# Fitting a minibinder to YoeB

How can a small protein cover exposed hydrophobic side chains while satisfying the charges and backbone groups around them? That is the problem at this largely helical site on YoeB, a putative mRNA interferase from Spirosoma. Our binder has 65 residues and two helices. All structures and outcomes here are computed, not measured.

Target: MRTTRIQPEALEHLSEWATYEPKLLKRIFRILEECCRTPFEGIGKPEALKGDKRGLWSRRITDEHRIVYDVTDSEIIVHALKGHYED

Starting binder: ERISRRELLERLQRKFREFMEANSENFEAFLNDDDGSDSEADVRFLRAFAEFMREMLEELKAAEQ

Modelled complex:
């Protein structure tokens, strides 16, 4: 089972959610726990990103926010936990 | 004293892992509780986690000075 690594931008997002939107935090951790077991399937409609984010994956936290992450053999590397962009 | 950004990020990741391990029972209670509840388990984990995250970000910001 993989472990998580939280990058600086995502650390800022986590702190914000812990302070202002704790319900999002609970969903985020449920998704991340699942990512560690099944990185490409499960909650939040996992989707491979394209373009300048190619190689990364996205799962939906809400309509407005996504988890953006990379998958290695041993880690889930979390790049963002807030926002999304229409492409 | 200064450390490299790589060393700082590795230290922060280690602190994050250690926090989650030390609080694993509270974290599991938080995850398994009803999302709409203001239970004691939710409050206990969230307060500790928010304080921990603030300290992590202060450490990250201080190193960027």
């Amino acid at each position: 089972m993989r472990t998580t690594r939280i990058q600086p931008e995502a650390l800022e997002h986590l702190s914000e959610w812990a302070t202002y939107e704790p319900k999002l935090l609970k969903r985020i951790f449920r998704i991340l726990e699942e990512c560690c077991r099944t990185p490409f399937e499960g909650i939040g409609k996992p989707e491979a990103l394209k373009g300048d984010k190619r190689g990364l994956w996205s799962r939906r936290i809400t309509d407005e926010h996504r988890i953006v992450y990379d998958v290695t053999d041993s880690e889930i590397i979390v790049h963002a936990l807030k926002g999304h962009y229409e492409d | 004293e200064r450390i490299s950004r790589r060393e700082l990020l590795e230290r922060l990741q280690r602190k994050f892992r250690e926090f989650m391990e030390a609080n694993s029972e509270n974290f599991e209670a938080f995850l398994n509780d009803d999302d709409g509840s203001d239970s004691e388990a939710d409050v206990r984990f969230l307060r500790a986690f928010a304080e921990f995250m603030r300290e992590m970000l202060e450490e990250l910001k201080a190193a960027e000075q």

Each mutant is made from the best binder so far, the working design, and compared with it. Edits always refer to the binder and carry forward only where stated.

## Mutant 1

Q: Do Arg5→Ser and Leu46→Phe make a better binder?

A: No, a far poorer one is predicted. Phe46 keeps leucine's contact with target Pro22 and adds Leu25, while Ser5 gives up a glancing contact. Binder Gln13 loses its hydrogen bond to target Thr4, so the larger ring may disturb the fit elsewhere.

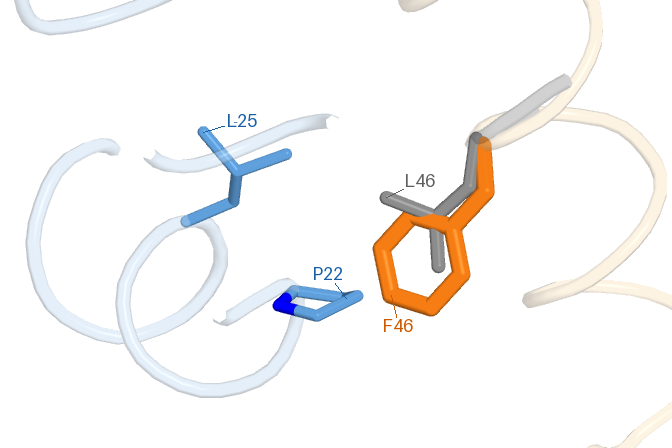
Leu46→Phe beside target Pro22 and Leu25, with the old side chain gray, the new orange and target residues blue. Only one of the repeated predictions is pictured each time, with dashes for its possible hydrogen bonds; only those that persist from model to model count as bonds in the text.

## Mutant 2

Q: Is the mutant with Gln13→Leu, Asp35→His, Asp42→Gly and Arg54→Phe better, worse or the same?

A: Worse, by prediction. Leucine cannot make glutamine's hydrogen bonds to the backbone of target Thr4 and Ile6, and glycine loses the salt bridge to target Lys26. Either loss could matter.

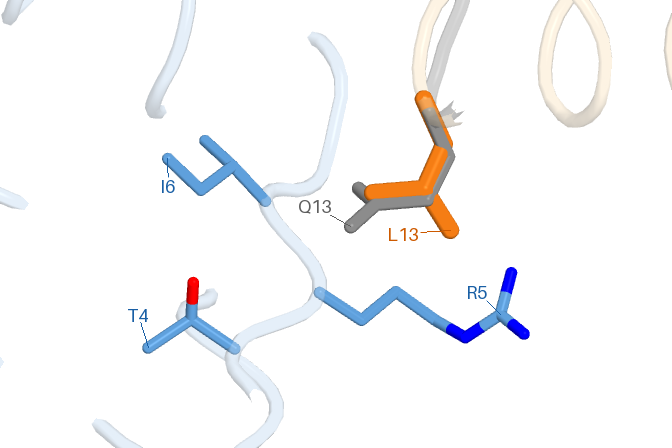
Gln13→Leu beside target Thr4, Arg5 and Ile6.

## Mutant 3

Q: What would you anticipate from Ala50→Ile and Met53→Trp?

A: A large predicted decline. In the second helix, Ile50 settles against target Ala18, but Trp53 loses methionine's contact with target Leu14, which binder Phe16 also releases. The added bulk may prevent close seating.

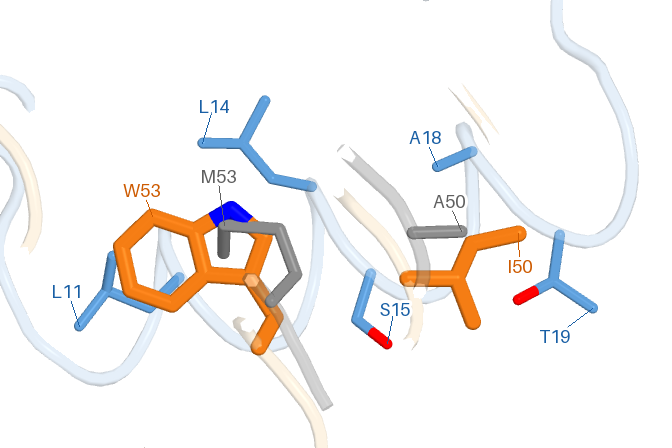
Met53→Trp and Ala50→Ile beside target Leu11, Leu14, Ser15 and Ala18.

## Mutant 4

Q: Do Leu31→Trp, Asp42→Trp, Phe49→His and Met53→Asn improve recognition?

A: No, predicted recognition worsens greatly. The mutant cannot be placed reliably, so its contacts are unknown. Plausibly, removing a salt-bridging acid and making two central hydrophobic residues polar costs too much.

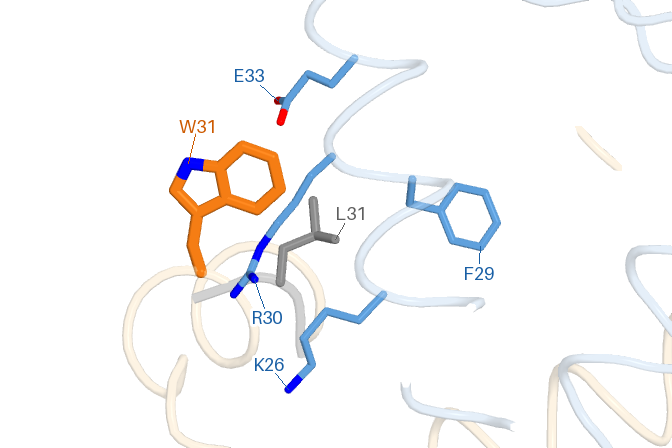
Leu31→Trp, overlaid on the working design's pose, near target Phe29, Arg30 and Glu33.

## Mutant 5

Q: Do Phe16→Met, Leu31→Lys, Asp42→Asn and Leu57→Phe help or hurt?

A: They hurt predicted binding badly. Lys31 pairs with target Glu33, but neutral Asn42 loses the bridge to target Lys26. Where Phe16 met target Ile6, Leu14 and Phe29, methionine only grazes Leu14. The new charge pair apparently cannot compensate.

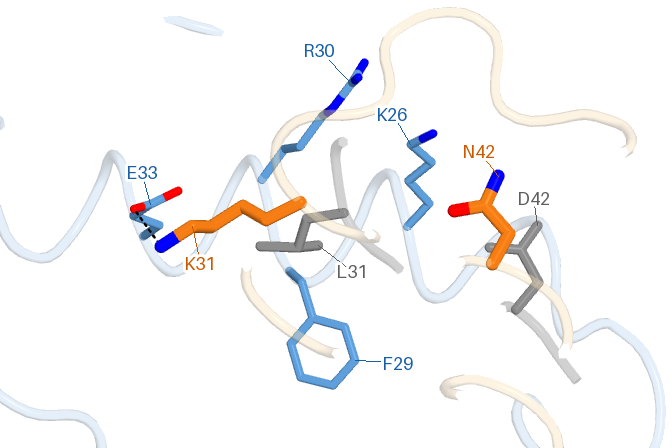
Leu31→Lys and Asp42→Asn beside target Lys26, Arg30 and Glu33.

## Mutant 6

Q: Suppose we introduce Phe27→Arg, Phe30→Leu, Asp33→Ser and Met53→Lys. What happens?

A: Binding is expected to weaken sharply. Arg27 trades target Phe29 for a salt bridge with Glu33, and Leu30 loses target Leu25. Lys53 leaves target Leu11 and Leu14 to hydrogen-bond with Thr19. Polar links seem poor substitutes for this hydrophobic cover.

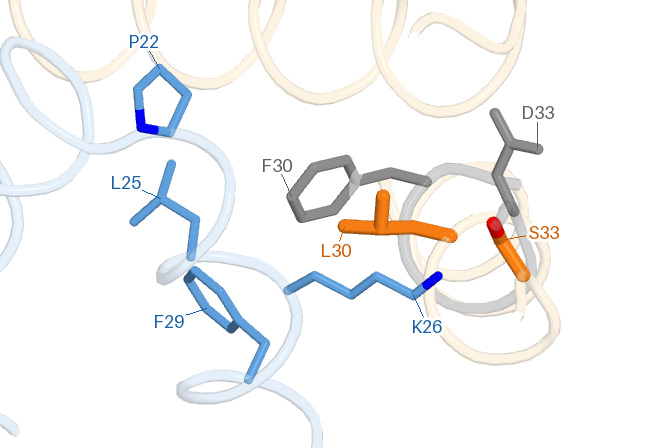
Phe30→Leu and Asp33→Ser beside target Leu25, Lys26 and Phe29.

## Mutant 7

Q: Is the version with Phe30→Tyr and Asp42→Leu a better binder?

A: No, it is modelled as poorer. Tyr30 adds a hydrogen bond to the backbone of target Lys26 but loses Leu25. Uncharged Leu42 cannot pair with that lysine, which probably contributes.

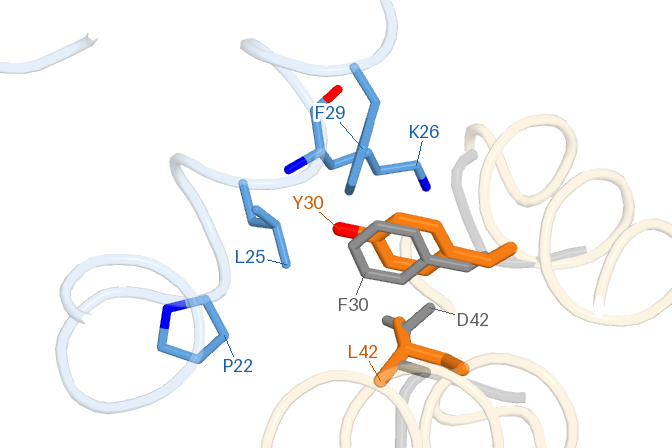
Phe30→Tyr and Asp42→Leu beside target Leu25 and Lys26.

## Mutant 8

Q: With Gln13→Asn and Glu55→Gly, is binding better, worse or the same?

A: Better, as computed, and both edits join the working design. The shorter amide keeps the hydrogen bond to target Ile6 but drops Thr4, while position 55 makes no lasting contact either way. Binder Leu46 gains target Leu25 and binder Ala50 gains target Ala18, suggesting a snugger second helix, though neither edit can be credited alone.

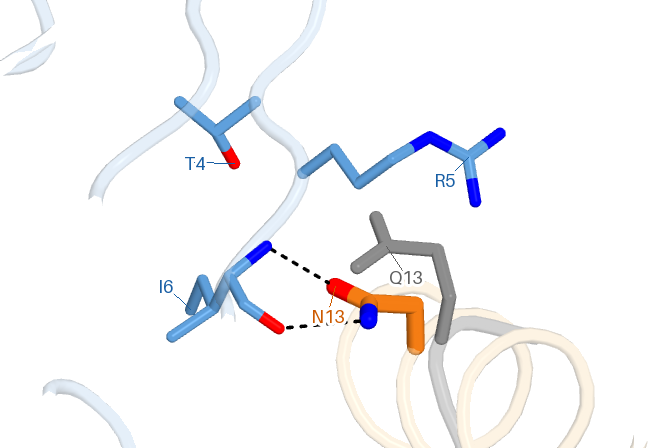
Gln13→Asn beside target Thr4, Arg5 and Ile6.

## Mutant 9

Q: What outcome would you expect from Phe16→Leu, Phe30→Thr, Phe49→Val and Ala50→Gly?

A: A steep decline in predicted binding. All four side chains shrink, and the binder shifts. Thr30 loses target Leu25, and neither Val49 nor Gly50 holds target Ala18. The interface is probably underfilled.

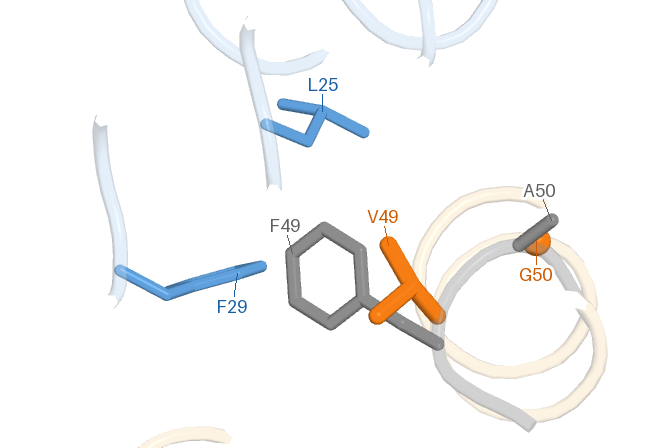
Phe49→Val and Ala50→Gly near target Leu25 and Phe29, with the old binder overlaid on the new pose.

## Mutant 10

Q: Do Leu31→Ser and Arg54→Met confer improved recognition?

A: No, modelled recognition worsens. At the end of the first helix, serine loses both leucine's contact with target Phe29 and its backbone hydrogen bond to target Arg30. Position 54 only brushes target Ser15 either way, making serine the likelier cause.

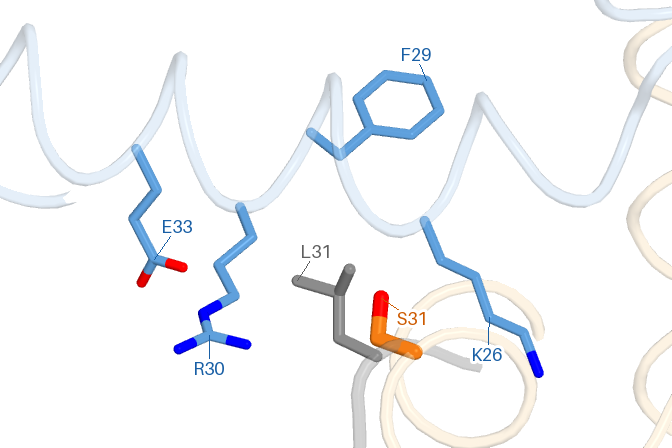
Leu31→Ser beside target Phe29 and Arg30.

## Mutant 11

Q: Do Phe49→Tyr and Arg54→Thr help or hurt?

A: They hurt, the prediction says. Tyr49 still meets target Ala18, Leu25 and Phe29, but binder Leu46 and Ala50 each lose a contact, and Thr54 sits clear of the target. The hydroxyl may suit this nonpolar patch poorly.

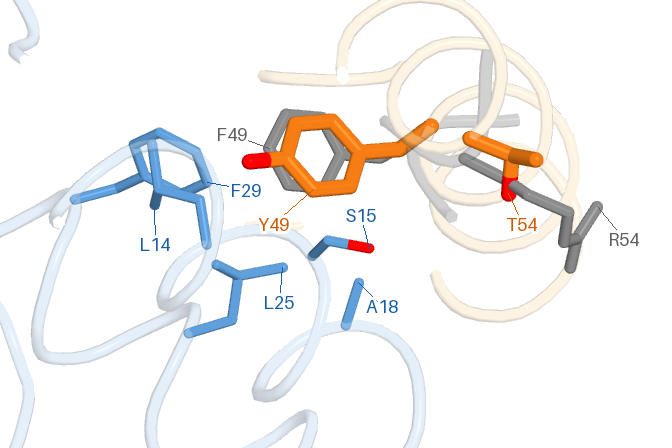
Phe49→Tyr and Arg54→Thr beside target Ser15, Ala18, Leu25 and Phe29.

## Mutant 12

Q: Suppose we make Leu9→Val, Glu28→Arg, Leu31→Val and Leu57→Val. How does binding respond?

A: It is predicted to improve, and all four edits carry forward. Arg28 bridges to target Glu33, which the old glutamate could not do. Val9 adds target Arg5, Val31 keeps the backbone bond to target Arg30 while releasing Phe29, and Val57 keeps target Glu12 while releasing Ser15. Binder Asp33 also gains a salt bridge to target Lys26. Better charge matching is a plausible explanation, but it is not isolated.

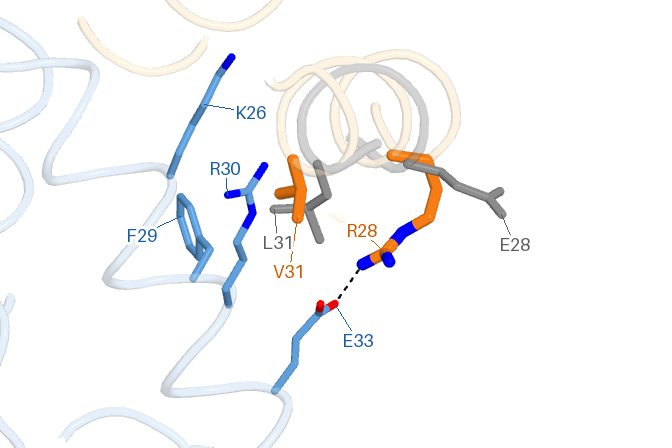
Leu31→Val and Glu28→Arg beside target Phe29, Arg30 and Glu33.

## Mutant 13

Q: Do Asn13→Gln, Phe30→Gln, Asp42→Glu and Leu46→Pro give a better binder?

A: No, the computed result is far poorer. Position 13 keeps its contacts, but Gln30 gives up the ring's packing against target Leu25, Lys26 and Phe29. Glu42 loses the salt bridge despite keeping its charge, and proline may distort the second helix.

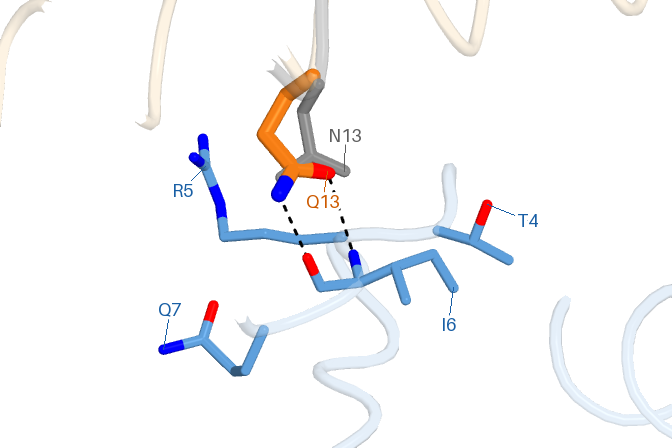
Asn13→Gln beside target Arg5 and Ile6.

## Mutant 14

Q: Do Phe30→Trp and Leu60→Pro leave binding better, worse or the same?

A: Worse, in the model. Trp30 covers the same residues as phenylalanine, yet binder Asp33 and Asp42 both lose their salt bridges to target Lys26. Pro60 drops target Pro8 and Glu12. Crowding near the lysine or a frayed helix could be responsible.

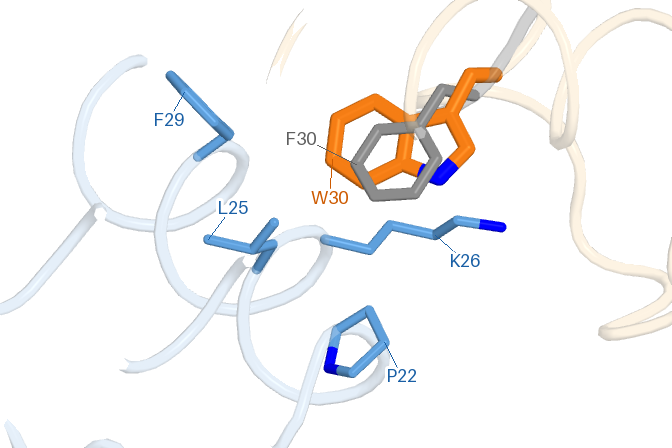
Phe30→Trp beside target Leu25, Lys26 and Phe29.

## Mutant 15

Q: If you try Asp42→Gln and Phe49→Tyr, what do you anticipate?

A: A predicted decline. Neutral Gln42 only skims target Lys26. Tyr49 again keeps the ring's partners while its neighbours suffer: binder Ala50 loses target Ala18, and binder Met53 loses target Leu14. Both edits may contribute.

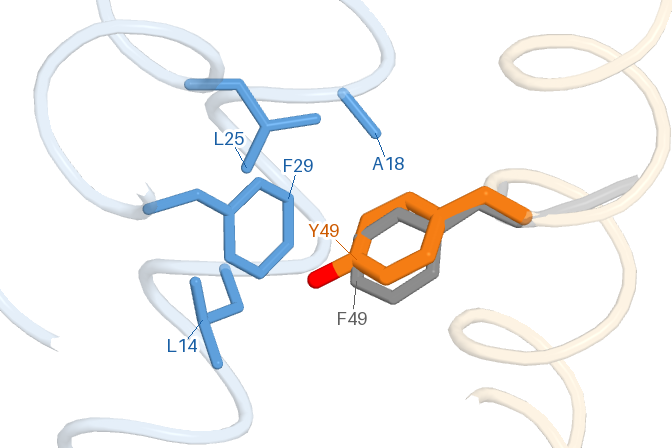
Phe49→Tyr beside target Leu14, Ala18, Leu25 and Phe29.

## Mutant 16

Q: Do Ser4→Thr, Arg6→Asp, Phe16→Ile and Val43→Ile improve recognition?

A: No, predicted recognition is about the same, and the working design stays. Ile16 keeps target Ile6 but loses Leu14, and the other edited positions hardly engage the target. An aromatic ring at 16 seems dispensable here.

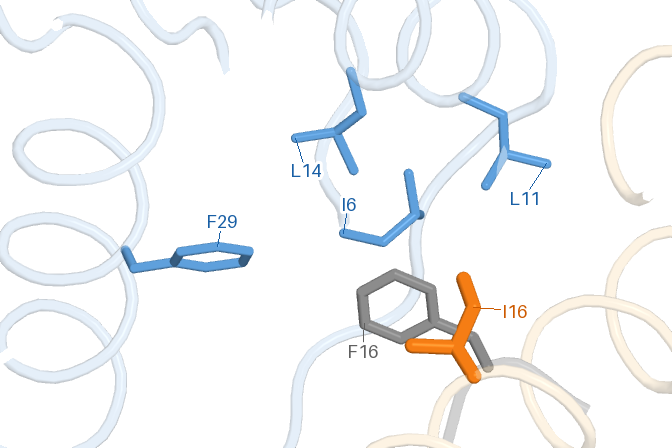
Phe16→Ile beside target Ile6 and Leu14.

## Mutant 17

Q: Do Phe27→His, Leu46→Met, Met53→Phe and Met56→Asp help or hurt?

A: They are predicted to hurt greatly. His27 loses target Phe29 and Glu33, and nearby binder Arg28 and Val31 lose their polar links. Asp56 gives up a faint contact with target Leu11. Since Phe53 keeps its partners and Met46 gains some, the damage may centre on the first helix.

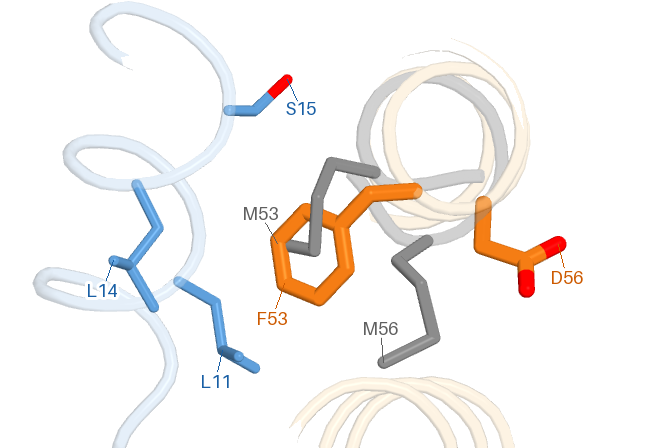
Met53→Phe and Met56→Asp beside target Leu11, Leu14 and Ser15.

## What the target wants

The best design is mutant 12, which includes the edits of mutant 8 and is predicted to bind far better than the start.

Final binder: ERISRRELVERLNRKFREFMEANSENFRAFVNDDDGSDSEADVRFLRAFAEFMRGMVEELKAAEQ

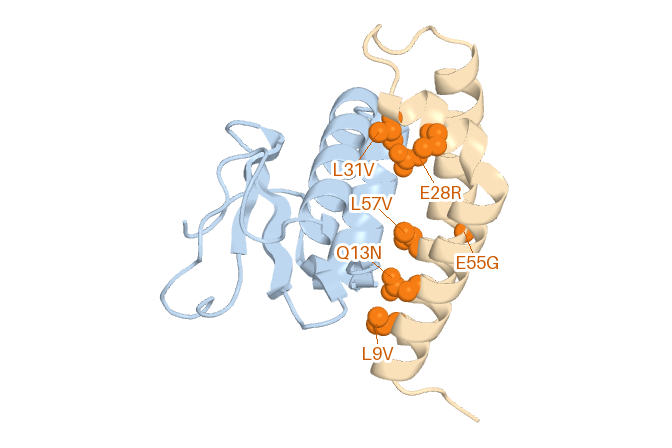
The final complex, with the target pale blue, the binder pale orange and side chains that differ from the start as orange spheres.

The predictions favor a closely fitted hydrophobic centre: binder Phe27, Phe30 and Phe49 over the patch formed by target Leu25 and Phe29, and flexible binder Met53 against target Leu11 and Leu14. A hydrophobic residue at 16 covers target Ile6, and valine suffices at 9, 31 and 57.

Around that centre, they favor matched polar groups: an amide at binder position 13 for the backbone of target Ile6, aspartates at 33 and 42 for target Lys26, and arginine at 28 for target Glu33.

Because the edits come in groups, these preferences remain inferences. On that evidence, the predictions argue against replacing binder Asp42, making the central side chains polar or changing their size much, and putting proline in the second helix.